# Design review: a minibinder for an Altiarchaeales Roadblock/LAMTOR2 domain

## The starting design and how it sat

The target was a Roadblock/LAMTOR2 domain-containing protein from unclassified Candidatus Altiarchaeales, possibly a single domain of it. All structures and binding effects here are model predictions, and experiments might show something different.

Target sequence: MRKSIDKRYIKGGKMLEKILADLNSVEGVTGSLITGKDGLVIAQRAPAGVDVDLASAMTATIFGTGDKAVKELKQGELVQEMIEGTAGKILVVAGKSVILMVMTDTKVNLGMIRREMMRCIKEIEESL

The starting design, an 88-residue minibinder: SSSELRAIIKKLLKLARERLERKAESSDADDEDVERHRRRWKGFEKLLEEAEEDEDEDRREFVLSAILDALWRVVPDEVKKAFKEALQ

The binder laid helices 2 and 3 across a helical face of the target and the neighbouring loop from Lys37 to Val41. On helix 2, Leu47 rested against target Leu54, Ala57 and Met58, flanked by Phe44 on target Ala57 and Glu50 on target Leu54. Binder Arg39 formed a salt bridge with target Asp53, and Lys46 with both Asp51 and Asp53. Binder His37 and Arg40 lay against the loop, where Arg40 hydrogen-bonded to the backbone of target Asp38.

On helix 3, Ala70 met target Ala60 and Thr61, Val74 met target Asp38, and Arg73 lay over target Gly64 while pairing with target Asp67. Each variant changed binder residues in the current lead, initially this design, and was compared with it.

## The target's helical face

With p.Leu47Met, the binder was less likely to bind, by the model. Methionine kept leucine's contacts with target Leu54, Ala57 and Met58 and reached Thr61 too. The added contact brought no benefit, perhaps because a flexible, unbranched chain is costlier to hold in place. Leucine stayed.

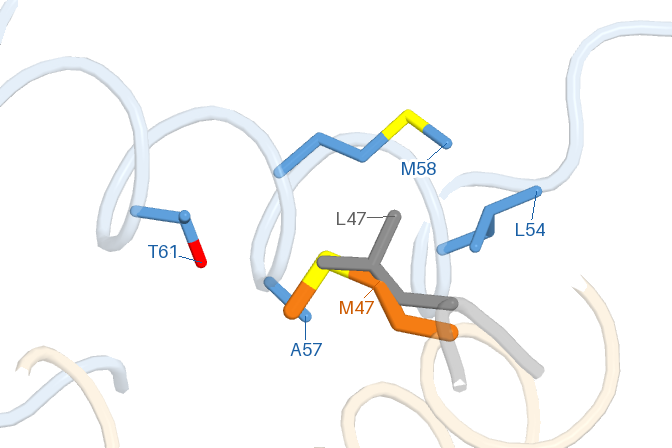
The p.Leu47Met change beside target Leu54, Ala57, Met58 and Thr61, with the old side chain gray, the new one orange and target residues blue. Only one of the repeated predictions is pictured each time, with dashes for its possible hydrogen bonds; the text follows the consensus of the predictions, so the two can differ.

At the same position, p.Leu47Trp left the design far less likely to bind in the model. No reliable bound arrangement emerged to compare with leucine's fit. Tryptophan's fused rings may have been too broad for the space over target Leu54, Ala57 and Met58, and the change was dropped.

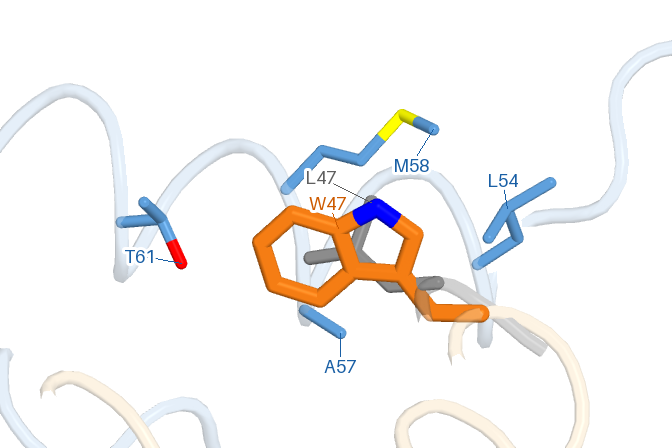
The p.Leu47Trp change with target Leu54, Ala57, Met58 and Thr61.

The model judged p.Lys46Arg + p.Ala70Gln less likely to bind. Arg46 kept the salt bridge to target Asp51 and leaned on Leu54, but lost the bridge to Asp53. Gln70 retained alanine's packing and added hydrogen bonds to the backbone of target Lys37 and Ala60. Binder Arg40 also traded its backbone hydrogen bond to target Asp38 for a salt bridge. The new bonds may not have repaid the lost ones, but neither change could be singled out, and neither was kept.

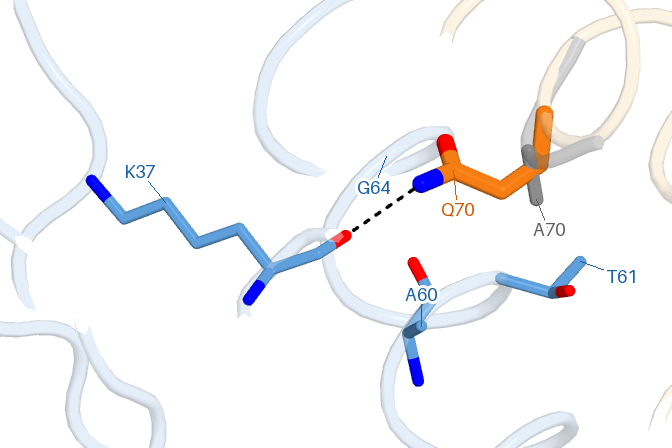
The p.Ala70Gln change with target Lys37, Ala60, Thr61 and Gly64.

For p.Gly43Lys + p.Ala70Thr, the prediction was a design much less likely to bind. The model could not settle on a complex. Binder Gly43 had only grazed target Asp53, Leu54 and Ala57, while Ala70 had sat against target Ala60 and Thr61. Either larger side chain could have crowded the interface, and both were discarded.

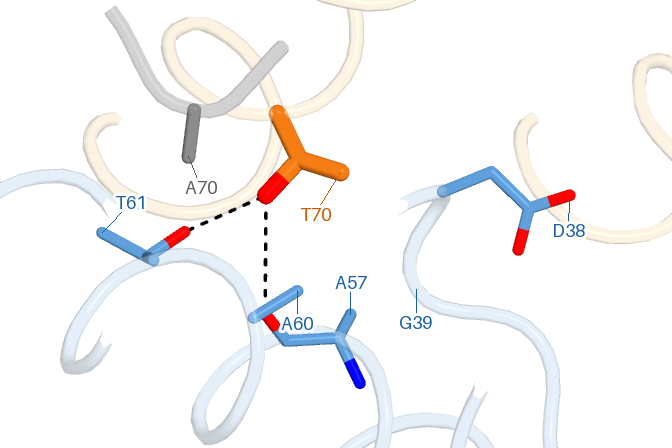
The p.Ala70Thr change with target Asp38, Gly39, Ala57, Ala60 and Thr61.

## Around target Asp53 and Asp38

The single change p.Arg39Asp made the binder far less likely to bind, by the model. Arginine had lain against target Asp53 and formed a salt bridge with it, whereas the aspartate variant had no dependable pose. Replacing an attraction with two neighbouring negative charges was the likely cause. Arg39 was retained.

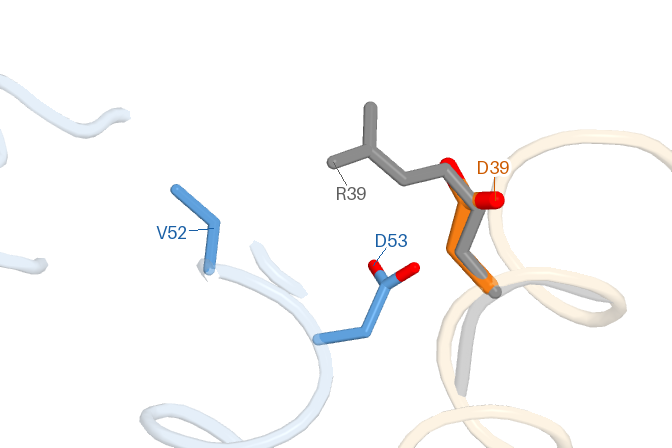
The p.Arg39Asp variant laid onto the earlier design's pose, with target Val52 and Asp53.

On helix 3, p.Val74Ile gave a design the model found more likely to bind. Isoleucine, one carbon larger, rested on target Asp38 just as valine had. The visible difference was in binder Arg73, which left target Gly64 and Asp67, lay against Phe63, and hydrogen-bonded to the backbone of Lys37 and Ala60. The extra bulk may have favored this seating, in which the arginine tied the target's loop to its helix. This variant became the current lead.

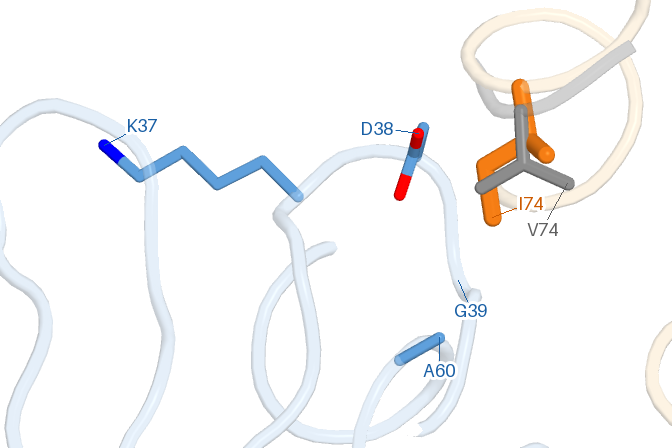
The p.Val74Ile change with target Lys37, Asp38, Gly39 and Ala60.

## Across target Ala57, Ala60 and the adjoining loop

By the model, p.Arg36Asn + p.Phe44Glu was much less likely to bind. Asn36 settled on target Leu40, where arginine had only skimmed Leu40 and Val41. Glu44 scarcely reached target Ala57, which phenylalanine had covered, and binder Arg40 now packed there. Putting a charge in place of a ring over a nonpolar spot was a plausible cause, although the pairing left that unproven. Both changes were set aside.

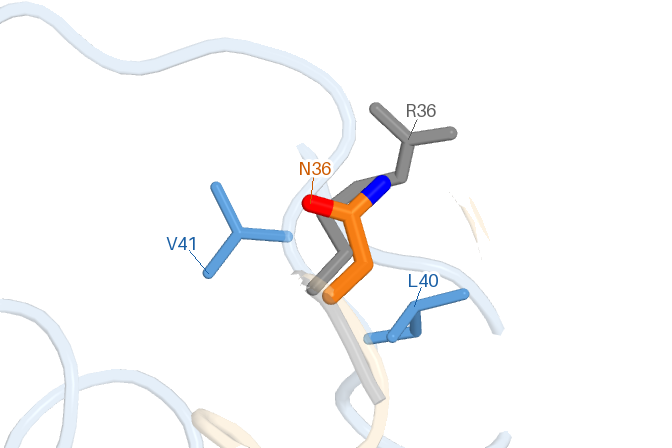
The p.Arg36Asn change with target Leu40 and Val41.

Adding a hydroxyl through p.Phe44Tyr produced a variant predicted to be far less likely to bind. Tyrosine still covered target Ala57 and gained a hydrogen bond to the backbone of Asp38. However, binder Arg40 lost its own bond to that backbone, pairing with the Asp38 side chain instead, and binder His37 came off target Leu40. The hydroxyl seemed to displace an existing partner and disturb the grip on the loop. Phenylalanine remained.

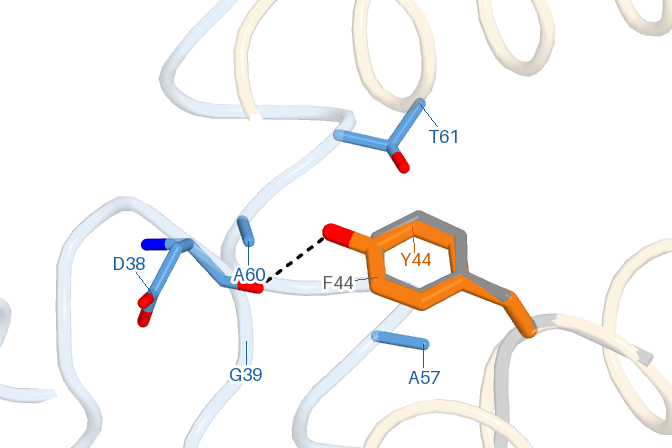
The p.Phe44Tyr change with target Asp38, Gly39, Ala57, Ala60 and Thr61.

With p.Gly43Arg alone, the binder was far less likely to bind, according to the model. It could not be placed on the target with any certainty. Glycine's faint contacts with target Asp53, Leu54 and Ala57 probably marked a close approach with no room for a long side chain, even one whose charge suited Asp53. Glycine was kept.

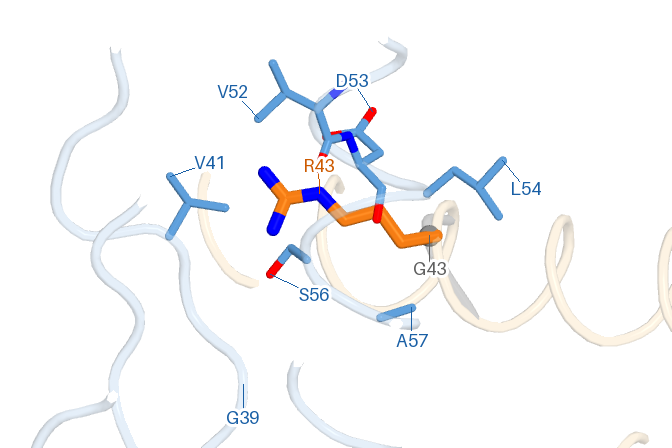
The p.Gly43Arg variant laid onto the earlier design's pose, with target Gly39, Val41, Val52, Asp53, Leu54, Ser56 and Ala57.

The pair p.Arg39Tyr + p.Phe44Val came out much less likely to bind in the model. No trustworthy complex was found. Tyrosine could not reproduce arginine's salt bridge to target Asp53, and valine offered less surface than phenylalanine to cover target Ala57. Either loss might have sufficed, and the current lead stood.

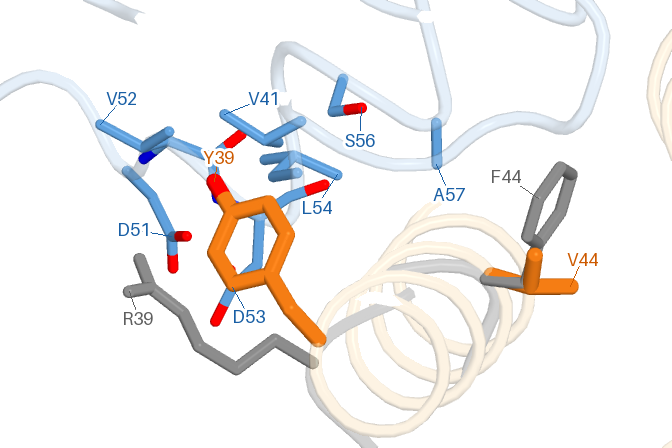
The p.Arg39Tyr + p.Phe44Val variant laid onto the earlier design's pose, with target Val41, Asp51, Val52, Asp53, Leu54, Ser56 and Ala57.

The model rated p.Ala70Ile less likely to bind. In the current lead, alanine only lightly touched target Ala60 and Thr61, and isoleucine added just a glancing contact with Lys37. Meanwhile, binder Arg73 lost its hold on target Ala60 and Phe63, and binder Arg40 exchanged its backbone bond to target Asp38 for a salt bridge. The bulk apparently unsettled these arginines without gaining a snug fit, so alanine stayed.

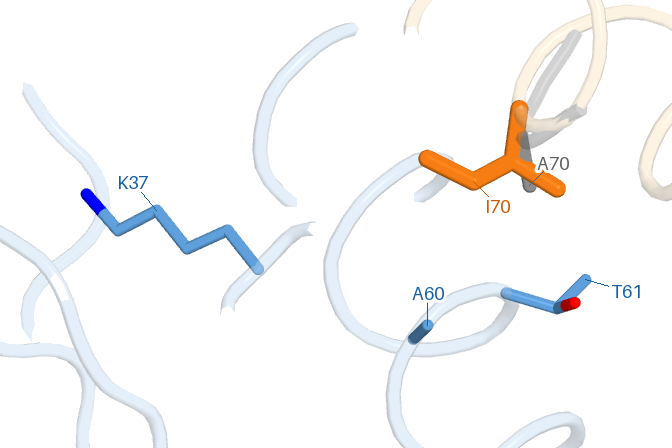
The p.Ala70Ile change with target Lys37, Ala60 and Thr61.

Combining p.His37Glu + p.Gly43Trp made the design far less likely to bind, by the model. Its position on the target was left unresolved. Glutamate replaced the ring that had rested on target Leu40, and tryptophan went where glycine had passed close to the target's helix. Crowding would fit the other results at position 43, though a cost from Glu37 could not be excluded. Neither was carried forward.

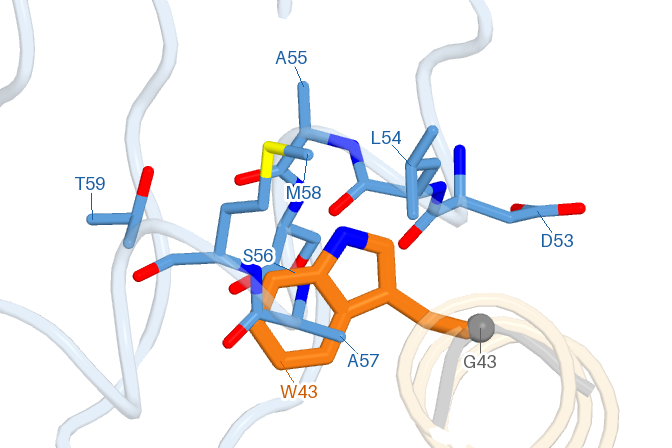
The p.Gly43Trp change laid onto the earlier design's pose, with target Asp53 through Thr59.

## The Leu54 and Met58 patch and the periphery

For p.Lys42Arg + p.Glu50Leu, the model returned a design more likely to bind. Lys42 had made no stable target contact, while Arg42 formed a salt bridge with target Asp53. Leu50 brushed target Leu54 and Met58, where glutamate had packed on Leu54. Both the new charge pair and the removal of an acid beside a nonpolar patch could have helped, and their shares were not separated. This variant became the current lead.

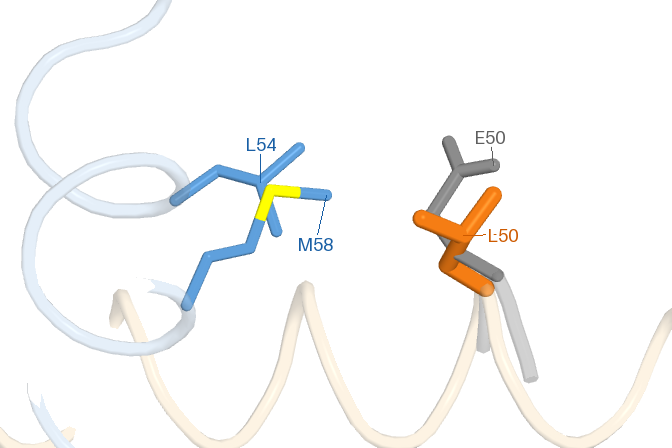
The p.Glu50Leu change with target Leu54 and Met58.

The variant p.Ser27Gly + p.Leu47Phe was about as likely to bind as the current lead, by the model. Loop position 27 had no lasting target contact with either residue. Phe47 kept leucine's contacts with target Leu54, Ala57 and Met58 and added Thr61. A single ring appeared to fit without offering an advantage, and the pair was not adopted.

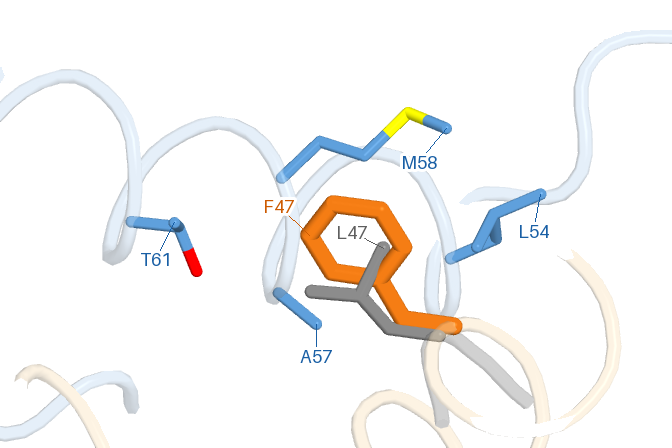
The p.Leu47Phe change with target Leu54, Ala57, Met58 and Thr61.

Predicted binding was essentially unchanged with p.Asp28Glu + p.Leu47Phe. Glu28, in the binder's loop, just reached target Lys3, whereas aspartate had held no contact. Phe47 again extended leucine's footprint to target Thr61, supporting the view that it was tolerated. The current lead was retained.

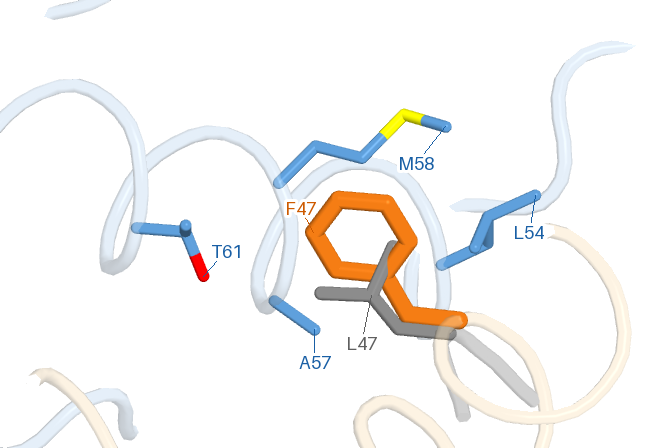
The p.Leu47Phe change, made alongside p.Asp28Glu, with target Leu54, Ala57, Met58 and Thr61.

On helix 1, p.Arg17Gln left the binder neither more nor less likely to bind, by the model. Neither side chain engaged the target, which probably explained why removing the charge mattered so little. The change was not taken up.

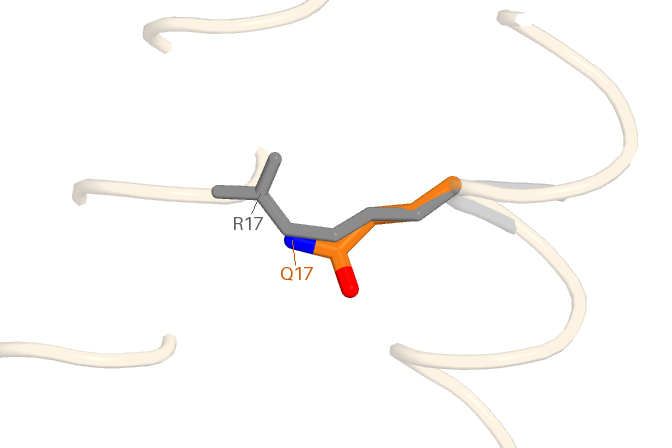
The p.Arg17Gln change, with no target residue near enough to be drawn.

## The resulting complex

The best design carried p.Lys42Arg + p.Glu50Leu + p.Val74Ile and was more likely to bind than the starting design, by the model. Its interface was confidently predicted and also included a salt bridge from binder Asp69 to target Lys68.

Final sequence: SSSELRAIIKKLLKLARERLERKAESSDADDEDVERHRRRWRGFEKLLELAEEDEDEDRREFVLSAILDALWRIVPDEVKKAFKEALQ

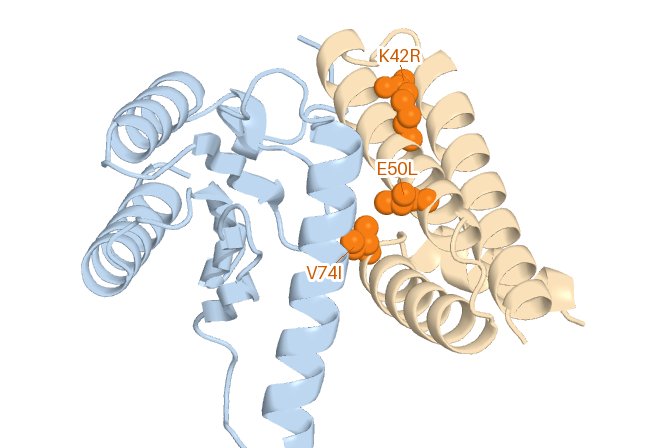
The whole final complex, with the target pale blue, the binder pale orange and side chains that differ from the start as orange spheres.

## What the target wants from a binder

The predictions favored positive charges around target Asp51 and Asp53, supplied by binder Arg39, Arg42 and Lys46, and strongly disfavored aspartate at 39. Over the nonpolar patch of target Leu54, Ala57 and Met58, they favored Phe44 and Leu47, with Leu50 accepted at the edge. Position 47 appeared to tolerate phenylalanine, but did worse with methionine and much worse with tryptophan. Even tyrosine's hydroxyl was costly at 44.

Where the helices approached closely, the model preferred small residues, Gly43 and Ala70. Every variant that enlarged either did worse, although only arginine at 43 and isoleucine at 70 were tested alone.

At the target's loop, the favored arrangement had binder His37 on target Leu40, Ile74 on target Asp38, and Arg40 and Arg73 bonded to the target's backbone. The predictions argued against adding bulk or a hydrogen bond at the expense of those contacts.